# Fitting a minibinder to an Aeromonas Rieske protein

How can a small helical protein grip a surface where exposed backbone, greasy side chains and charges lie side by side? Covering nonpolar atoms generally pays, but every polar group stripped of water needs a new partner. A site made largely of strands and loops on a Rieske domain-containing protein from Aeromonas poses this problem to a 72-residue minibinder.

Target sequence: MSDIKEETLQSEPGAWHRVCELAALPEQAGRSAWLEGRVLALFRLGEHVYALDGVDPLAGVAVLGRGLVGDAGGEPVVASPLYKQRYALMDGRCLDDPALSVACWPVRLDGGEVWVQLG

Starting binder: SEREEVEEDMKKELEKGLRELYKRTGGEAVIDLEEVVKVVTKIMRRKNPKFFKNYSDEQIENLANKVLADSQ

Predicted starting complex, target first:
Amino acid sequence: MSDIKEETLQSEPGAWHRVCELAALPEQAGRSAWLEGRVLALFRLGEHVYALDGVDPLAGVAVLGRGLVGDAGGEPVVASPLYKQRYALMDGRCLDDPALSVACWPVRLDGGEVWVQLG
Amino acid sequence: SEREEVEEDMKKELEKGLRELYKRTGGEAVIDLEEVVKVVTKIMRRKNPKFFKNYSDEQIENLANKVLADSQ
């Protein structure tokens, strides 16, 4: 029986990693996580969790998990603790400087646990 | 350079502390990063007292957060 190569246009997404229990994340606040050698910033707003790169791109330091969660016209944001630049939690764009952005990672809640997809 | 050597040693201490915390918590990725950074700050000052002579603890902590960022 010959090997059949399946031709798929979809690139394989990265692996899902268990991060923590949802209950370990404080409401309306951020926490840092260290996952596969990366610092991430996790933010919980009710039953929604957002995962961003932990590095504040303006300062070049891993502090975004200490940012202040807020709202900009109904959109959830985090303000950097150093320079107050606001990053949208849904897509990582900086509301205050279009040249800045923060990487976002897909999040899944499963059985009360938080999973993040790196890659 | 001396700075590059100190930063590489700081990176090793940060990774060591993070791996130990991850192992001790049974694989929880959410961490008290500030606590790890403060512990590493004390270690780095003790190991490199002349290099850090004029640094405040806060300045060493900021360097640690930069070293973490650069490691990604």

All structures and binding outcomes here are computer predictions rather than measurements. Each mutant is made from, and compared with, the incumbent, meaning the best design so far. Residues belong to the binder unless marked as the target's.

## Mutant 1

How does p.Leu18Trp affect the favourability of binding?

It is predicted to go down, so the starting design stays. In the first helix, leucine and tryptophan both rest against target Trp34. However, Arg19 loses that ring, and Ala29 and Ile31 lose target Leu35 and Ala33, respectively. The bulky indole probably unsettles its neighbours.

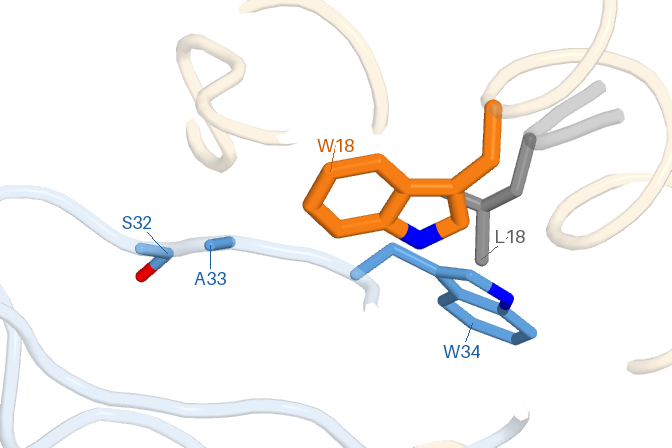
The p.Leu18Trp replacement, with the old side chain in gray, the new in orange, and target Ser32, Ala33 and Trp34 in blue. Here and below, any dashes link polar atoms that lie close in one sampled model; the discussion ignores those that don't recur across predictions.

## Mutant 2

Which binds more strongly, p.Leu18Met + p.Asn62Leu or the incumbent?

The mutant is predicted to be stronger and becomes the incumbent. Flexible methionine keeps the contact with target Trp34. In the third helix, Leu62 settles against target Val61, which asparagine only grazes. Pairing these nonpolar side chains plausibly helps, but neither replacement can be credited alone.

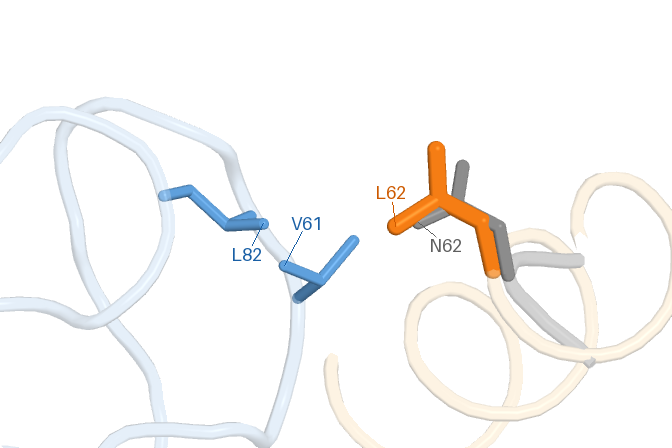
The p.Asn62Leu replacement with target Val61 and Leu82.

## Mutant 3

Does p.Gln59Glu hurt or help binding?

Neither, by prediction, and the incumbent stays. This third-helix position makes no lasting target contact as amide or acid, so the added charge presumably faces water.

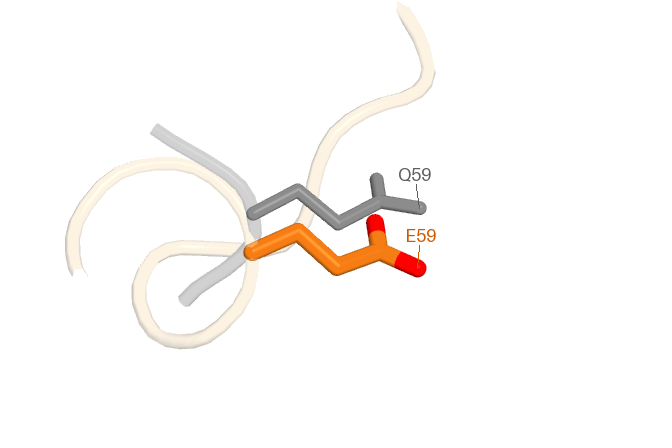
The p.Gln59Glu replacement, with no target residue near enough to draw.

## Mutant 4

What does p.Lys66Ile do to the favourability of binding?

Computed favourability falls, and lysine is kept. Lys66, in the third helix, only brushes target Gly60 and Val61, whereas isoleucine presses against the valine. The added contact does not explain the loss; a charged, flexible side chain may better suit this margin of the interface.

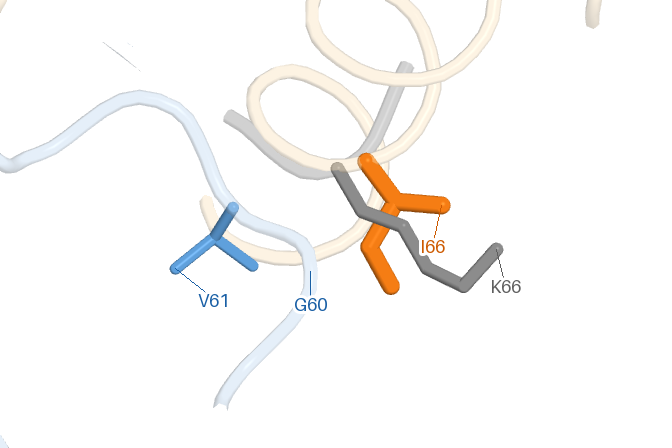
The p.Lys66Ile replacement beside target Gly60 and Val61.

## Mutant 5

Rank p.Ala69Thr against the incumbent: which binds more strongly?

The incumbent, by a large predicted margin. Ala69 fits the third helix against target Val55 and Val61. Threonine keeps both contacts and adds a hydrogen bond to the backbone of target Gly60. Yet Asn65 loses target Val63, and Gln72 loses its packing and hydrogen bond with target Val39. The branched side chain seems too large for the helix to seat properly.

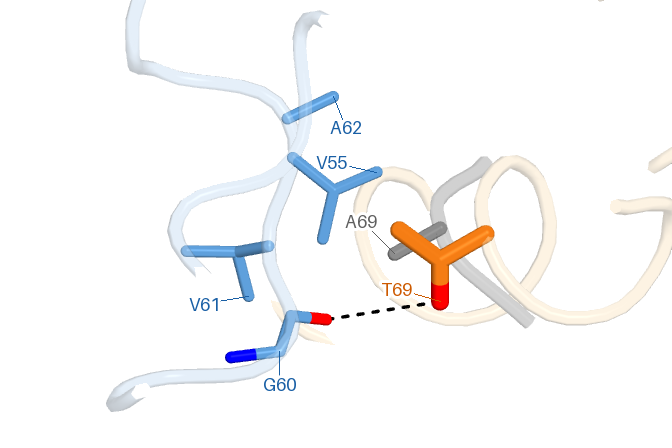
The p.Ala69Thr replacement among target Val55, Gly60, Val61 and Ala62.

## Mutant 6

Does p.Lys66His + p.Leu68Lys hurt or help binding?

It hurts predicted binding badly and is dropped. His66 and Lys68 turn glancing contacts into hydrogen bonds with the target backbone, at Gly60 and Gly37 respectively. Meanwhile Leu62 leaves target Val61, and Asn65 loses its backbone bond to target Ala62 and its contact with target Val63. The new bonds may come at the cost of the helix's fit, though the blame cannot be divided.

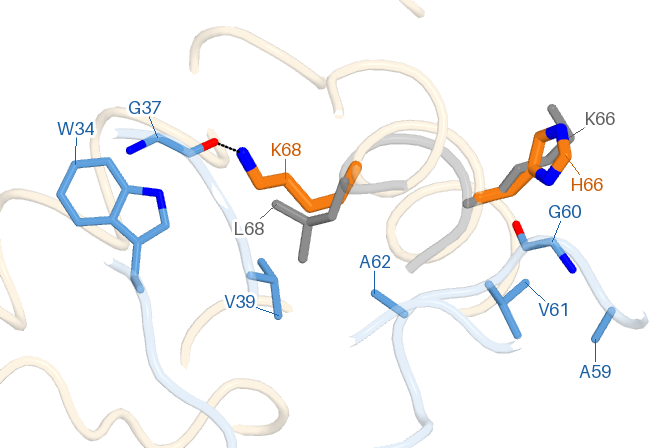
The p.Lys66His + p.Leu68Lys replacements, with target residues including Gly37, Val39, Gly60 and Val61.

## Mutant 7

How is the favourability of binding affected by p.Ile31Leu?

It is essentially unaffected in the prediction, so isoleucine stays. This loop position gives up contact with target Trp34 but keeps its backbone hydrogen bond to target Ser32, while the Gly27 backbone gains one to target Arg18. These changes may offset each other.

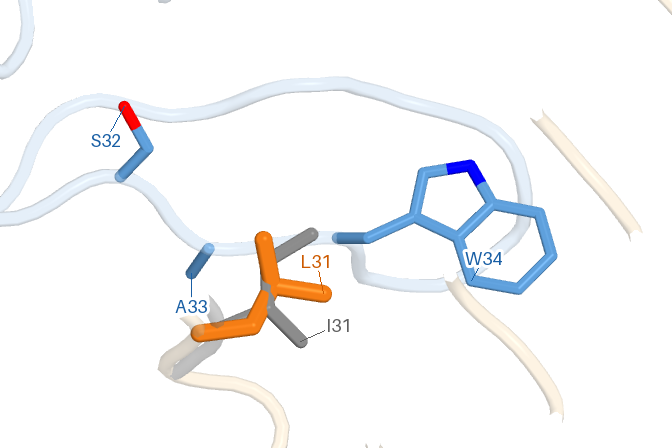
The p.Ile31Leu replacement alongside target Ser32, Ala33 and Trp34.

## Mutant 8

Which holds the target more tightly, p.Arg19Glu + p.Glu28Ser or the incumbent?

Neither; their modelled binding looks equivalent, and the incumbent remains. Position 19 largely withdraws from target Trp34. In the loop, Ser28 gives up a salt bridge to target Arg18 but also removes a negative charge near target Glu21. Lost attraction and relieved repulsion may roughly cancel.

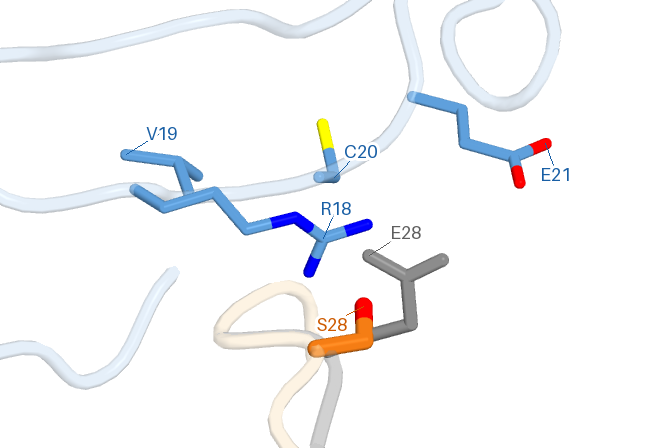
The p.Glu28Ser replacement with target Arg18, Val19, Cys20 and Glu21.

## Mutant 9

Is binding helped or hurt by p.Lys66Leu?

It is predicted to be hurt, so lysine again stays. Like isoleucine, leucine adds packing against target Val61. Two differently shaped hydrocarbons now fare alike, suggesting that losing lysine's charge or polarity matters more than branching.

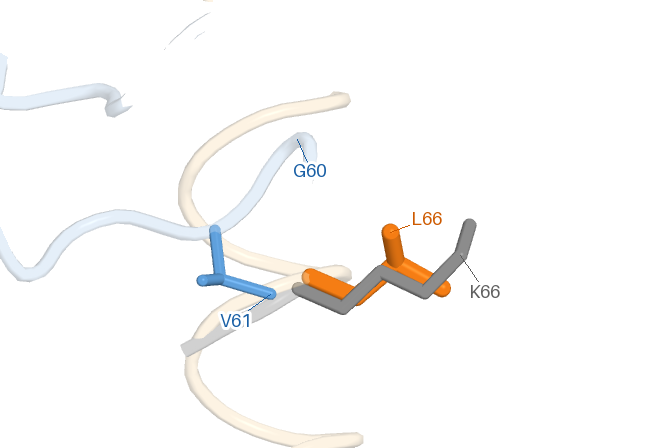
The p.Lys66Leu replacement beside target Gly60 and Val61.

## Mutant 10

How does the favourability of binding respond to p.Glu28Gly + p.Lys66Arg?

It is computed to hold steady, and neither replacement is kept. Glycine removes both the attraction to target Arg18 and the repulsion from target Glu21, and the backbone bond to target Trp34 passes from Ala29 to Val30. Arginine, like lysine, only skims target Gly60 and Val61, consistent with a positive charge suiting position 66.

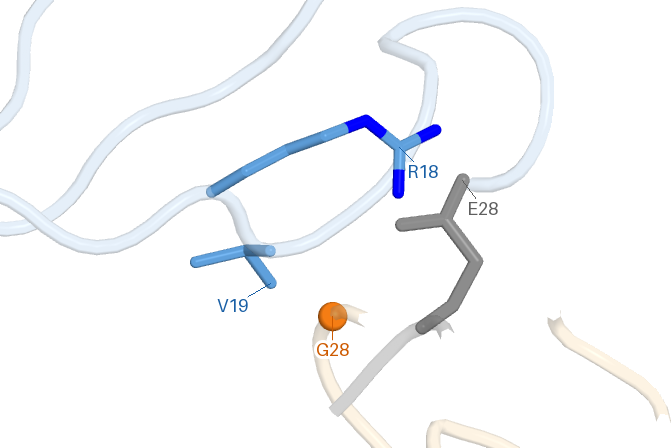
The p.Glu28Gly replacement near target Arg18 and Val19, with the old binder laid onto the new pose.

## Mutant 11

Between p.Ala29Ser and the incumbent, which binds more strongly?

They are predicted to be about equal, and alanine stays. Both residues lie against target Val19 and form backbone hydrogen bonds with target Val19 and Trp34. The extra hydroxyl apparently adds little to this main-chain pairing.

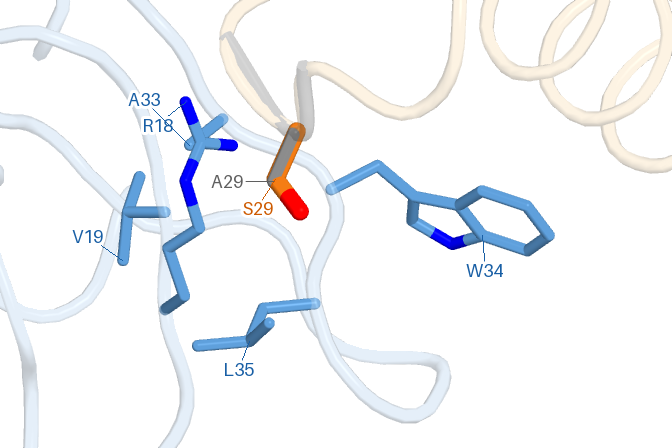
The p.Ala29Ser replacement, with target residues including Val19, Trp34 and Leu35.

## Mutant 12

Does p.Met18Tyr help or hurt binding?

It hurts in the prediction, so methionine is retained. Tyrosine still meets target Trp34 and adds a hydrogen bond to its backbone. However, Ala29 loses its own bond to that residue, and Val30 leaves target Cys20 and Arg31. As with tryptophan, an aromatic ring here seems to disturb the nearby loop.

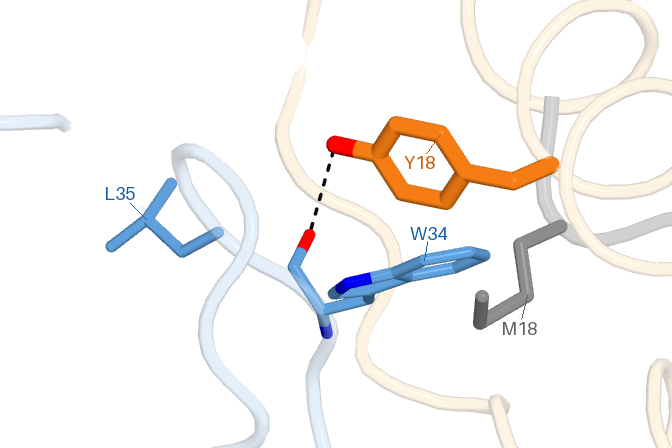
The p.Met18Tyr replacement with target Trp34 and Leu35.

## Mutant 13

What happens to the favourability of binding with p.Glu28Met + p.Gln72Glu?

It is expected to drop, and the incumbent stands. Terminal Gln72 hydrogen-bonds to target Asp53, whereas glutamate sets one negative charge beside another. Met28 touches target Arg18 but cannot form the salt bridge. Since other mutants tolerate losing Glu28, repulsion at position 72 is the likelier cause, though it is not tested alone.

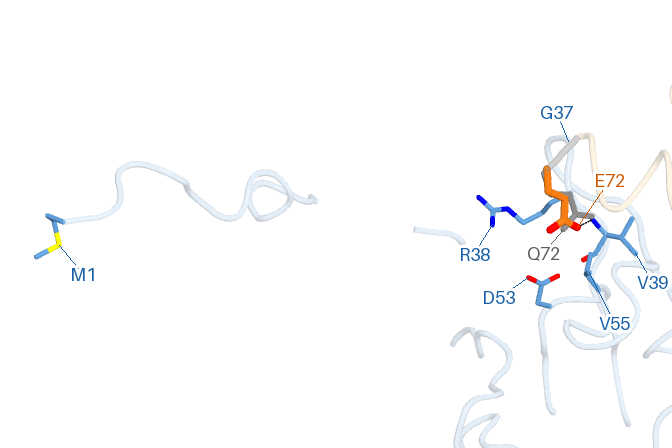
The p.Gln72Glu replacement, with target residues including Arg38, Val39 and Asp53.

## Mutant 14

Rank p.Glu34Ile against the incumbent: which is the stronger binder?

The incumbent is predicted to bind more strongly and stays. Glu34, in the second helix, lies against target Arg66 and forms a salt bridge with it. Isoleucine preserves the contact without the charge pairing, which probably explains the decline. Gln72 also loses its packing against target Val39.

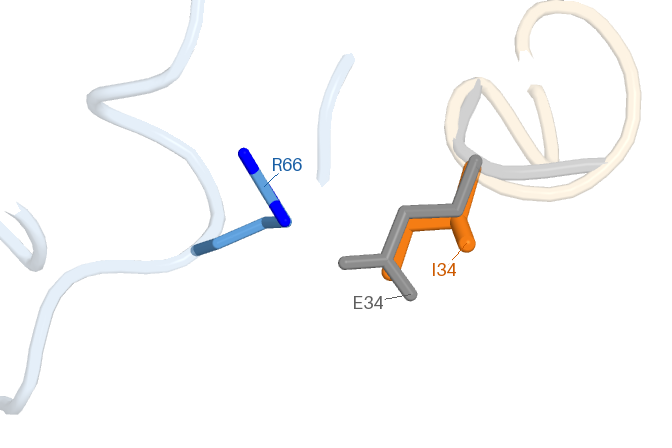
The p.Glu34Ile replacement next to target Arg66.

## Mutant 15

Does p.Tyr22Arg hurt or help binding?

It helps predicted binding, giving a new incumbent. Tyr22, in the first helix, has no lasting target contact, and arginine only grazes target Trp34. The binder shifts, however: Glu28 leaves target Arg18, Cys20 and Glu21 to hydrogen-bond with target His17, although it now approaches the like charge of target Glu36. The gain may come from this repositioning more than from arginine's own contact.

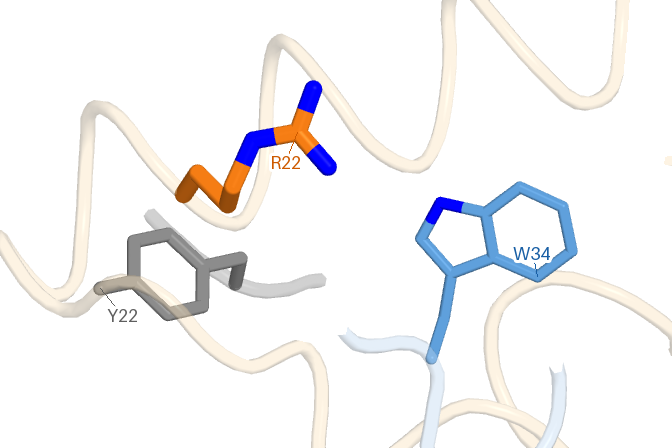
The p.Tyr22Arg replacement with target Trp34.

## Mutant 16

How does p.Leu62Gln affect the favourability of binding?

Modelled favourability goes down, so leucine stays. In the shifted pose, Leu62 lightly touches target Val61, Val63, Arg66 and Leu82, while glutamine brushes only the first. Glu28 also loses target His17. A polar amide probably suits this mostly greasy patch less well.

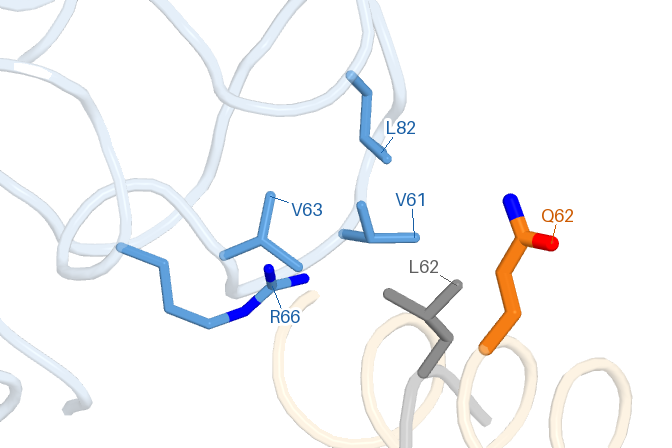
The p.Leu62Gln replacement among target Val61, Val63, Arg66 and Leu82.

## Mutant 17

Which binds more strongly, p.Leu21Gln or the incumbent?

The mutant appears stronger in the prediction and takes over. Neither side chain at this first-helix position keeps contact with the target, and the one change elsewhere is a lost salt bridge between Asp32 and target Arg31. The contacts do not explain the improvement.

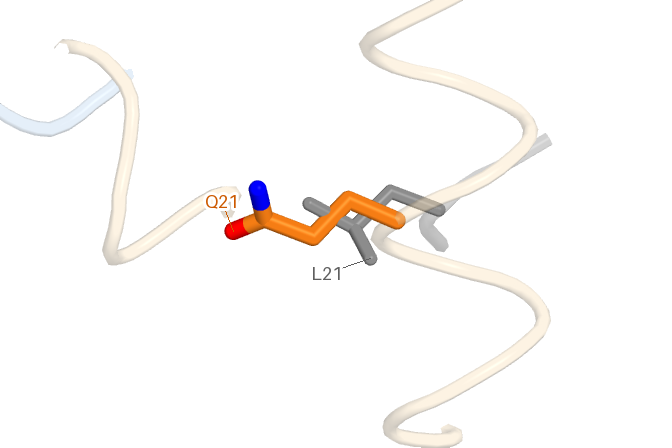
The p.Leu21Gln replacement, with no target residue close enough to show.

## Mutant 18

Is binding hurt or helped by p.Asn65Met?

Neither, as computed, and asparagine stays. The backbone bond from this third-helix position to target Ala62 survives, while packing moves from target Val63 to target Arg66. That arginine gains salt bridges with Glu34 and Glu61 but also has the positive Lys38 nearby, so the changes may balance.

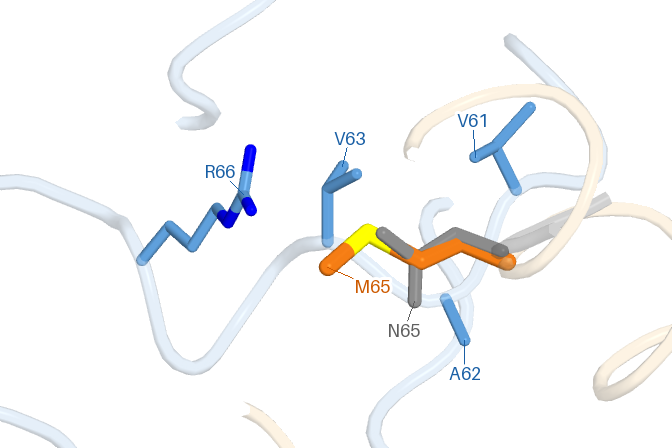
The p.Asn65Met replacement with target Val61, Ala62, Val63 and Arg66.

## What this target asks of a binder

The best design carries p.Leu18Met + p.Leu21Gln + p.Tyr22Arg + p.Asn62Leu. It is predicted to bind far better than the start, and its interface is modelled with confidence.

Final binder: SEREEVEEDMKKELEKGMREQRKRTGGEAVIDLEEVVKVVTKIMRRKNPKFFKNYSDEQIELLANKVLADSQ

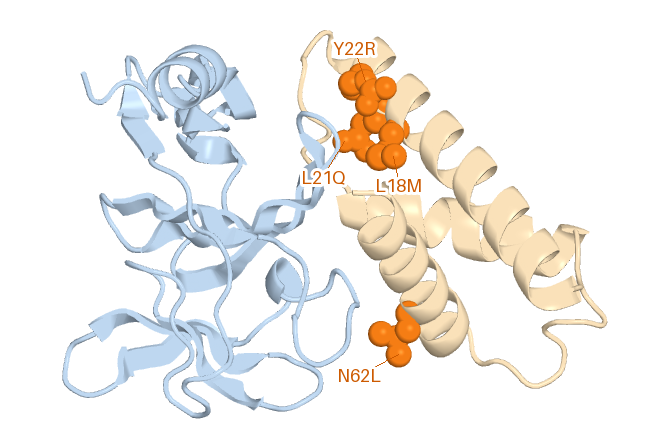
The whole final complex, with the target pale blue, the binder pale orange, and side chains that differ from the start as orange spheres.

The predictions favour a binder that grips two areas. In one, the backbones of Val30 and Leu33 pair with target Trp34 and Ser32, while a flexible, nonaromatic side chain at position 18 lies against the tryptophan. Nearby positions 28, 29 and 31 tolerate some variation. Gln21 and Arg22 are preferred to the original leucine and tyrosine, apparently for indirect reasons.

In the other, the third helix covers target Val55, Val61, Val63 and Leu82. Here the predictions favour nonpolar leucine at 62, a backbone bond from 65 to target Ala62, a small alanine at 69, and a neutral amide at 72 facing target Asp53. They also favour keeping a positive residue at 66 and glutamate at 34, although neither makes a steady contact in the final pose.

The choices to avoid are aromatic bulk at 18, hydrocarbons at 34 or 66, a larger, branched residue at 69, histidine at 66 combined with lysine at 68, and probably an acid at 72. On this surface, an added hydrogen bond is often predicted to be a poor trade for the fit it disturbs.